# Substitutions in a nanobody against a RelE/ParE family toxin

The starting design is a 118-residue nanobody that rests its three CDR loops and part of its framework against a helix, two strands and neighbouring loops of the target, a type II toxin-antitoxin system RelE/ParE family toxin from Prolixibacteraceae.

Target sequence: MKVSYSKQFIKDIKKYPQFKNKMKEIIADFQNAESLLNISHIKKLQSTTDNDYRLRVGNFRIGFSKNENTIFFKRFLHRKDIYKYFP

Starting nanobody: QVQLQESGGGLVQPGGSLRLSCIASGRTDSIYYMGWFRQVPGKERTFVSGINLSNDRTYYVNSVKGRFTISRDRAKNTVYLQMNSLKPEDTAVYYCAAEAGGPSDLYWGQGTQVTVSS

Predicted structure:
């Protein structure tokens, strides 16, 4: 699948340099996947406008959307914060 | 809307075999990918195997490669998981899943229990 990133996602991941290698692995997994069902720990969120999803990464969460074959990473937040700021 | 119905779970000894089936019904023409996940109590569902319904390309988690085989019957809208050389660590509830095309939607079956115990 094609992968893209919001400016806010880039800011979010810069706050946690310890996740740099894990994030590279996750991005590669999405790039090599043909379906969200190739990837564990994904949950679809209820949304009226976007197809928004959440991926668990330890105590952190990635918020993203999927449109056709394109994944758009929006947020990288601790599980305590993700529901306040994503979607 | 899509409904998924699993069958074929049960109790088996280590080294044994089971064949899981998943029948898709409803509006199945938009489904482009189907697969199997498994869940152990207290943990999230994890990927086991999947198949792209356009080209029959298959995927496996490393722990099941060489032991599990995913296949499908196009005429019956059915996906199979042949599980050979079963181990106690394969004990889980197995869920069938499907992804439909645009807008993206995920469908899940009810789950079938697989227990591998001596």
């Amino acid at each position: 699948m094609k992968v893209s990133y919001s400016k806010q996602f880039i800011k979010d991941i810069k706050k946690y340099p310890q996740f740099k290698n894990k994030m590279k692995e996750i991005i590669a997994d999405f790039q090599n996947a043909e379906s969200l069902l190739n990837i564990s720990h994904i949950k679809k969120l209820q949304s009226t406008t976007d197809n928004d999803y959440r991926l668990r990464v330890g105590n952190f969460r990635i918020g993203f959307s999927k449109n056709e074959n394109t994944i758009f990473f929006k947020r990288f937040l601790h599980r305590k914060d993700i529901y306040k700021y994503f979607p | 809307q899509v409904q998924l119905q699993e069958s074929g779970g049960g109790l088996v000894q280590p080294g044994g075999s089971l064949r899981l089936s998943c029948i898709a019904s409803g509006r199945t023409d938009s489904i482009y990918y189907m697969g199997w996940f498994r869940q152990v109590p207290g943990k999230e569902r994890t990927f086991v195997s999947g198949i792209n319904l356009s080209n029959d390309r298959t995927y496996y988690v490393n722990s099941v490669k060489g032991r599990f085989t995913i296949s499908r019957d196009r005429a019956k809208n059915t996906v199979y998981l042949q599980m050979n050389s079963l181990k106690p660590e394969d004990t889980a509830v197995y869920y069938c899943a499907a992804e439909a095309g645009g807008p993206s939607d995920l469908y899940w079956g009810q789950g079938t229990q697989v227990t591998v115990s001596s």

Numbering runs sequentially along each chain, following no antibody scheme. Target L37 sits at the centre, surrounded by binder residues including Y33, F37, A97, L106 and W108. Around this hydrophobic cluster, CDR2 meets target E34, while CDR3 reaches target K44, Y53 and K66.

All structures and outcomes here are computed predictions, not measurements. Each trial alters the reference, meaning the best design so far, and every substitution is in the binder.

## Trial 1: N52R/L106I

N52 in CDR2 hydrogen-bonds to target E34, and L106 in CDR3 lies against target L37 and Y53. What do arginine and isoleucine do here?

Result: The pair comes out far behind in the prediction. No reliable binding pose emerges, and this trial alone cannot assign the blame.

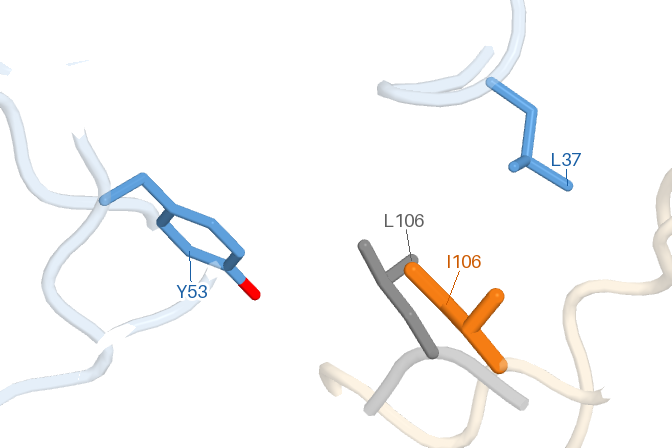
L106I beside target L37 and Y53, with the old side chain gray, the new one orange and target residues blue. Each close-up shows one of several predicted models, with close polar atoms joined by dashes; only those that persist from model to model count as bonds in the text.

## Trial 2: A97M/L106W

In CDR3, A97 and L106 both touch target L37, and L106 also meets target Y53. What happens when both grow?

Result: This is predicted to be very harmful. The nanobody cannot be placed with confidence, perhaps because the added bulk crowds target L37.

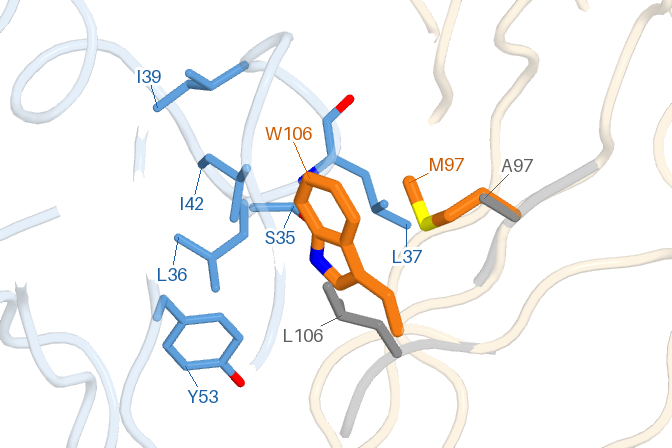
A97M/L106W overlaid on the reference pose, with target residues including L36, L37 and Y53.

## Trial 3: S104P/D105N

In CDR3, S104 hydrogen-bonds to target Y53, and D105 forms a salt bridge with target K44. How do proline and a neutral amide fare?

Result: The pair is predicted to be harmless but no better, and is not kept. P104 only grazes target D50, while N105 takes up a hydrogen bond to target Y53, which may offset the lost contacts.

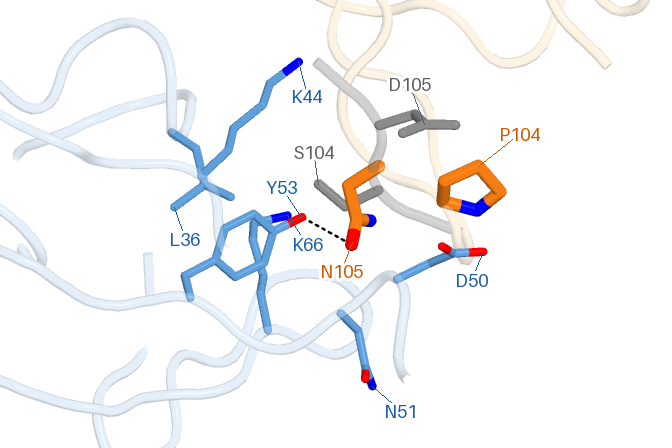
S104P/D105N with target residues including K44, D50 and Y53.

## Trial 4: L106I

Binder L106 rests on target L37 and Y53. Does moving its branch point matter?

Result: The substitution is predicted to be harmful. I106 touches target L36 and L37 but no longer Y53, suggesting that side-chain shape counts here as well as hydrophobicity.

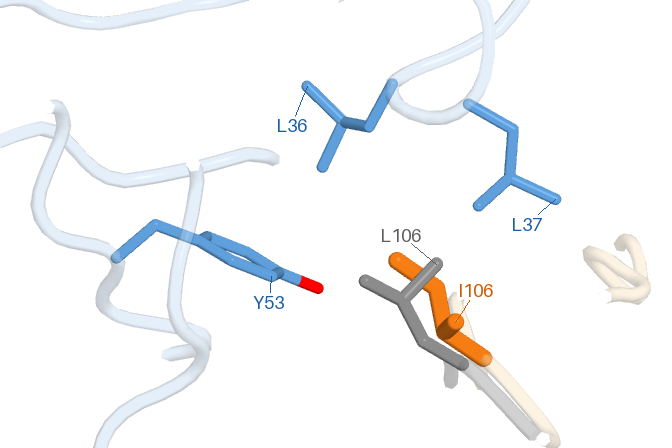
L106I with target L36, L37 and Y53.

## Trial 5: N52R

Binder N52 touches and hydrogen-bonds to target E34. What does a positive charge do next to this acid?

Result: The variant comes out far behind in the prediction, with no dependable pose. Arginine may be too long for the site despite its complementary charge. This substitution alone could account for trial 1.

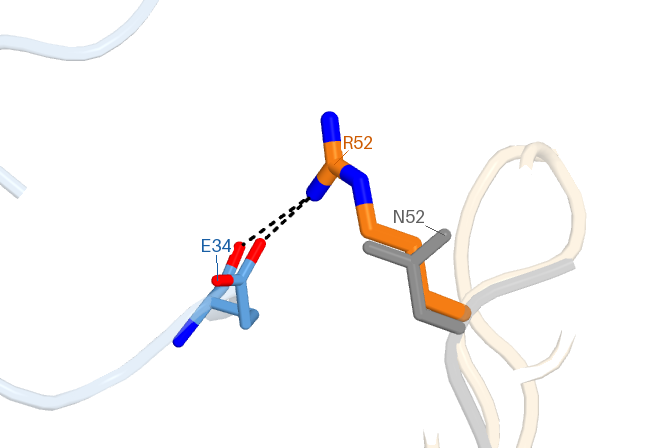
N52R with target E34.

## Trial 6: R57D

R57 in CDR2 makes a salt bridge with target E34. What follows from reversing its charge?

Result: The reversal is predicted to be harmful. D57 puts a negative charge close to target E34, so repulsion probably replaces attraction.

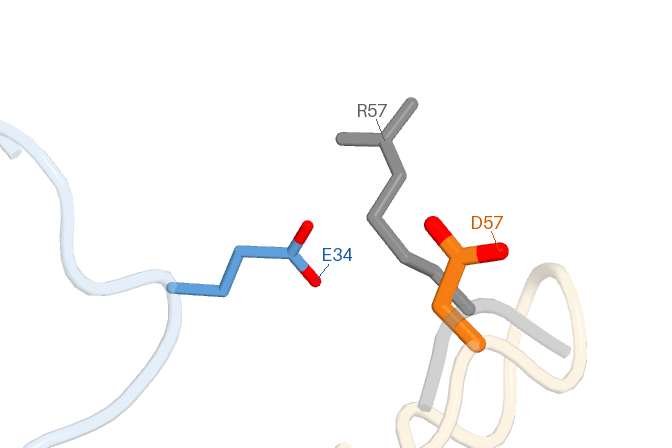
R57D with target E34.

## Trial 7: M34V/A97G

Binder M34 in CDR1 has no stable contact with the target, while A97 lies against target L37. What if both shrink?

Result: The pair comes out ahead in the prediction and becomes the reference. G97 only brushes target L37. Binder S104 gains packing against target N51 and Y53, and binder Y33 trades its contacts with target N38 for one with E34. The extra room may let the loops settle differently, though neither substitution can be credited alone.

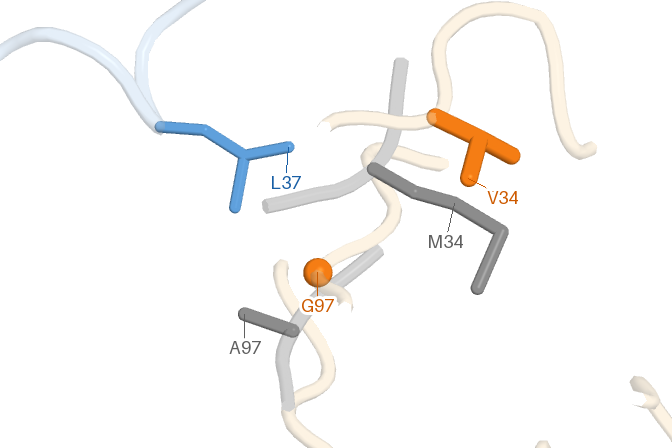
M34V/A97G with target L37.

## Trial 8: G101S/D105N

In CDR3, G101 makes no lasting target contact, and D105 now has a backbone hydrogen bond with target Y53. How do serine and asparagine compare?

Result: The pair is predicted to be helpful and joins M34V/A97G in the reference. N105 keeps the backbone bond, S101 makes no lasting contact either, and binder S104 adds a backbone hydrogen bond with target N51. A better-seated loop is a plausible reason, with the share of each substitution unknown.

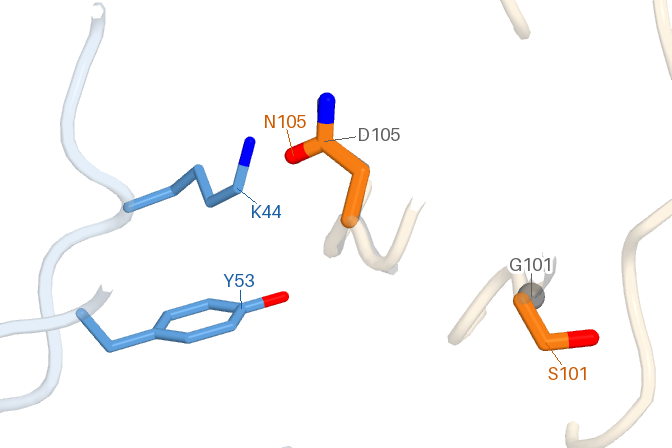
G101S/D105N with target K44 and Y53.

## Trial 9: G97V/L106W

Binder G97 scarcely reaches target L37, while L106 now contacts target L36, L37 and Y53. What do larger hydrophobic side chains do?

Result: They come out far behind in the prediction. V97 meets target L37 and W106 adds target K44, but the pose shifts. Binder Y32 loses its hydrogen bond to target K66, and binder E99 loses its hold on target L36. The bulk seems to buy local contact at the expense of the surrounding fit.

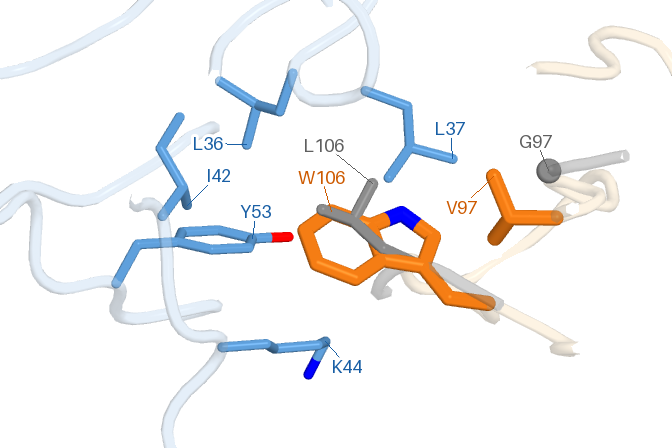
G97V/L106W with target L36, L37, I42, K44 and Y53.

## Trial 10: Y33F/A98V

Y33 in CDR1 lies across target E34, S35 and L37, and A98 in CDR3 grazes L37. What comes of removing the hydroxyl and enlarging the alanine?

Result: The combination is predicted to be very harmful. Both positions keep their contacts, and binder N52 gains a hydrogen bond to target E34, so the contacts do not explain the loss.

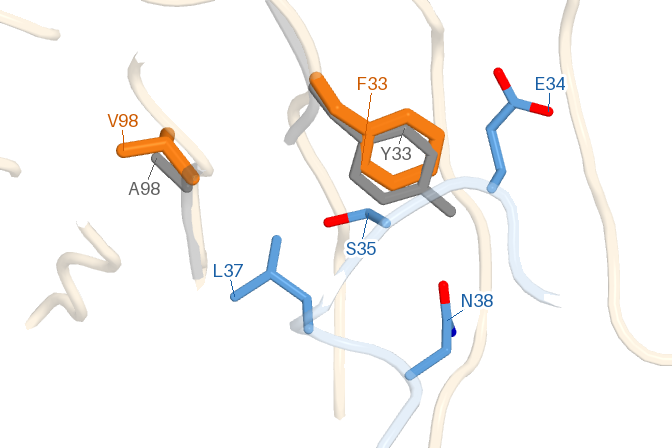
Y33F/A98V with target E34, S35, L37 and N38.

## Trial 11: G102T

G102 in CDR3 has no consistent contact with the target. Does a threonine there make a difference?

Result: G102T comes out ahead in the prediction and is carried into the reference. T102 has no consistent contact either, so the interface offers no explanation. One possibility is that replacing glycine makes the loop less flexible.

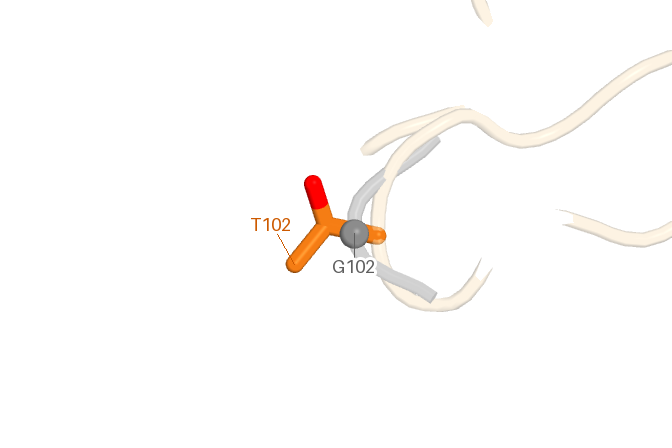
G102T, with no target residue near enough to draw.

## Trial 12: G35P/Y107M

Binder G35 in CDR1 and Y107 in CDR3 each touch target L37 only lightly. How do proline and methionine fare?

Result: The pair is predicted to be very harmful and yields no trustworthy pose. Proline may distort the backbone near target L37, but its effect is not separated from that of Y107M.

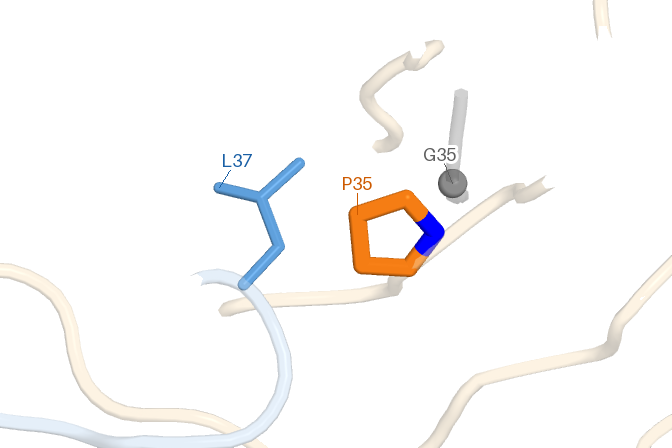
G35P with target L37.

## Trial 13: Y107F

Binder Y107 makes only glancing contact with target L37. Does its hydroxyl matter?

Result: Removing it is predicted to be harmless, with no gain, and the reference stands. F107 makes the same faint contact, suggesting that the hydroxyl contributes little.

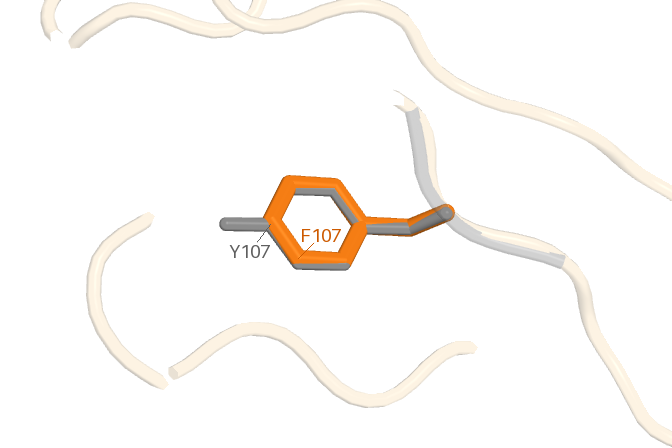
Y107F, with no target residue near enough to draw.

## Trial 14: E99W/S104Q

E99 in CDR3 hydrogen-bonds to target S35 and the L36 backbone, and forms a salt bridge with target K66. Binder S104 hydrogen-bonds with target N51 and Y53. What happens with larger residues at both sites?

Result: The variant falls far behind in the prediction, and its placement is uncertain. Tryptophan cannot reproduce the bonds of a carboxylate, which is a likely cause, although glutamine may also fit poorly.

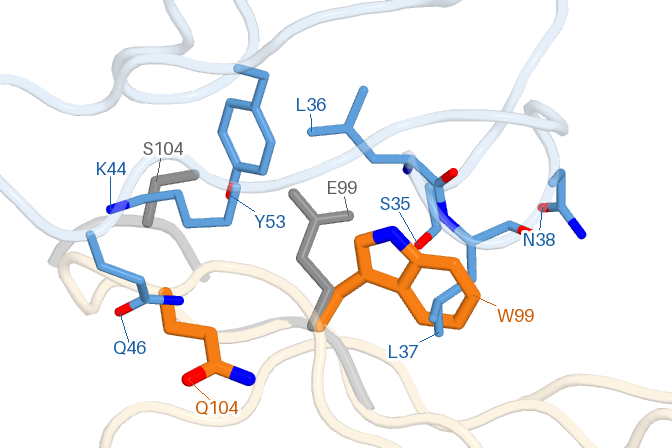
E99W/S104Q overlaid on the reference pose, with target residues including S35, L36 and Y53.

## Trial 15: Y33R/E99R

Binder Y33 covers target E34, S35 and L37, while E99 links target S35, L36 and K66. What do two arginines do?

Result: They are predicted to be very harmful, leaving no convincing pose. R99 would bring a positive charge toward target K66, and R33 gives up an aromatic surface. Either could be responsible.

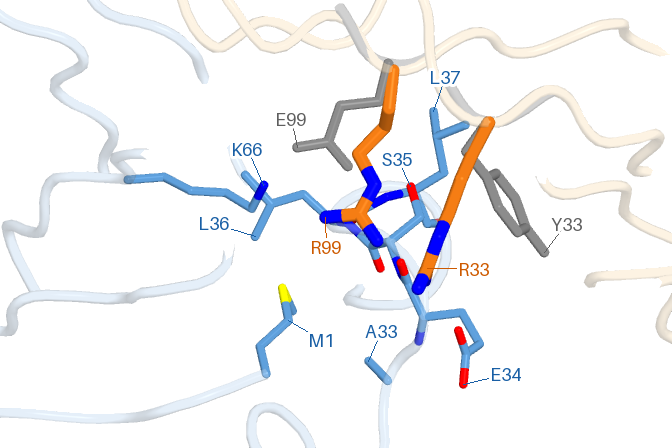
Y33R/E99R overlaid on the reference pose, with target residues including E34, S35, L37 and K66.

## Trial 16: Y33W/P103L

Binder Y33 rests on target E34, S35 and L37, and P103 in CDR3 just brushes target N51. What follows from a larger ring and a leucine?

Result: The pair comes out far behind in the prediction. W33 adds contact with target N38, and L103 forms backbone hydrogen bonds with target K44 and N51. However, binder S104 loses hydrogen bonds with target N51 and Y53, and N105 loses its bond with Y53. Removing proline may rearrange CDR3, though the tryptophan could share the blame.

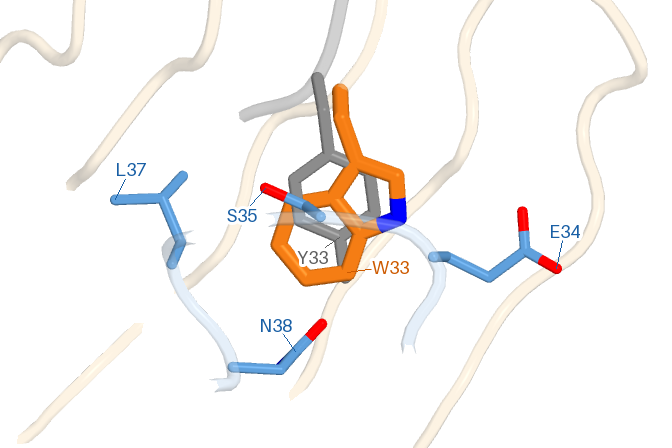
Y33W with target E34, S35, L37 and N38.

## Trial 17: G97A/L106I

Binder G97 hardly touches target L37, and L106 lies against target L36, L37 and Y53. How does the original alanine fare alongside isoleucine?

Result: The combination is predicted to be harmful. A97 contacts target L37 and I106 keeps the same partners as leucine. Some polar contacts appear elsewhere, but binder W108 leaves target L37 and binder S104 loses its backbone bond with target N51. The central packing may be less suitable, consistent with trial 4.

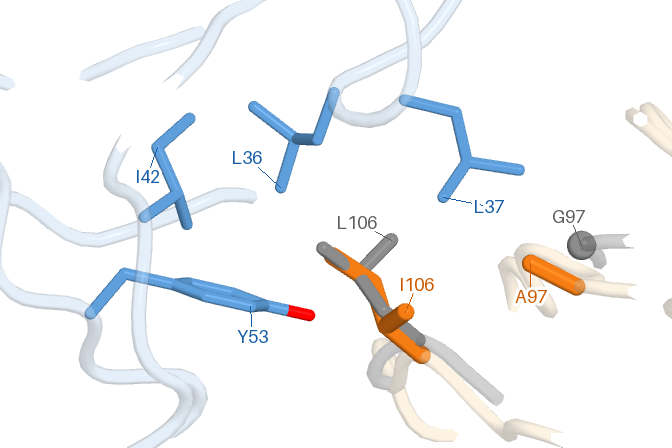
G97A/L106I with target L36, L37, I42 and Y53.

## Trial 18: I31T

I31 in CDR1 has no persistent target contact. What does a smaller, polar residue change?

Result: I31T is predicted to be harmless but brings no advantage, and is not kept. T31 also lacks a persistent contact, which probably explains why so little changes.

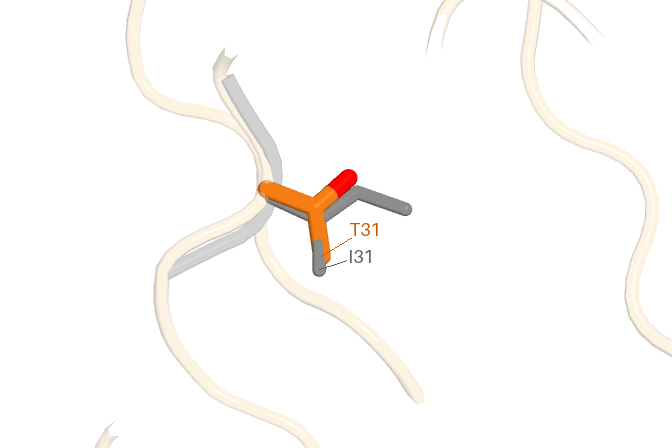
I31T, with no target residue near enough to draw.

## The resulting design

The best design is the reference from trial 11, carrying M34V/A97G/G101S/G102T/D105N. It comes out far ahead of the start in the prediction, and its interface is modelled with confidence.

Final nanobody: QVQLQESGGGLVQPGGSLRLSCIASGRTDSIYYVGWFRQVPGKERTFVSGINLSNDRTYYVNSVKGRFTISRDRAKNTVYLQMNSLKPEDTAVYYCGAEASTPSNLYWGQGTQVTVSS

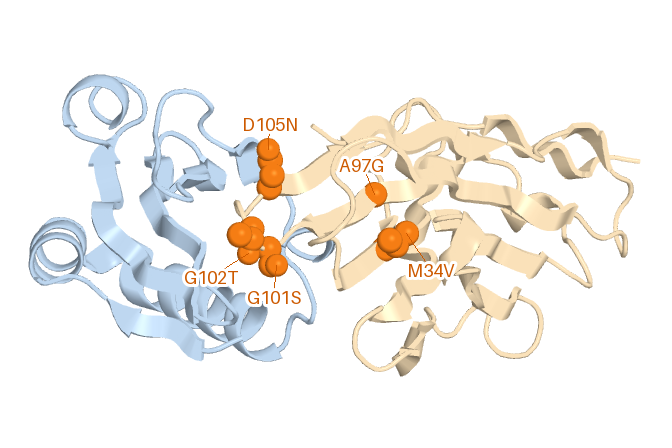
The whole final complex, with the target pale blue, the binder pale orange and side chains that differ from the start as orange spheres.

## What this target wants from a binder

The predictions favor a fitted hydrophobic cradle for target L37, built from binder Y33, F37, L106 and W108. Leucine suits position 106 better than isoleucine, and a small residue appears to suit 97, where glycine arrives together with V34.

Around that cradle, they favor polar partners: an acidic E99 for target S35, L36 and K66, and hydrogen-bonding tyrosines at 32 and 59 for target K66 and E34 respectively. Binder S104 and N105, both compact and polar, hold CDR3 along target N51 and Y53, largely through backbone bonds. Threonine is favored over glycine at 102, even without a stable target contact.

The predictions argue against arginine at binder position 52 and aspartate at 57, both near target E34 in the starting design, and against enlarging 97 and 106 together. Replacing binder Y33 or E99, or putting proline at 35, also looks risky, although that evidence comes only from paired substitutions.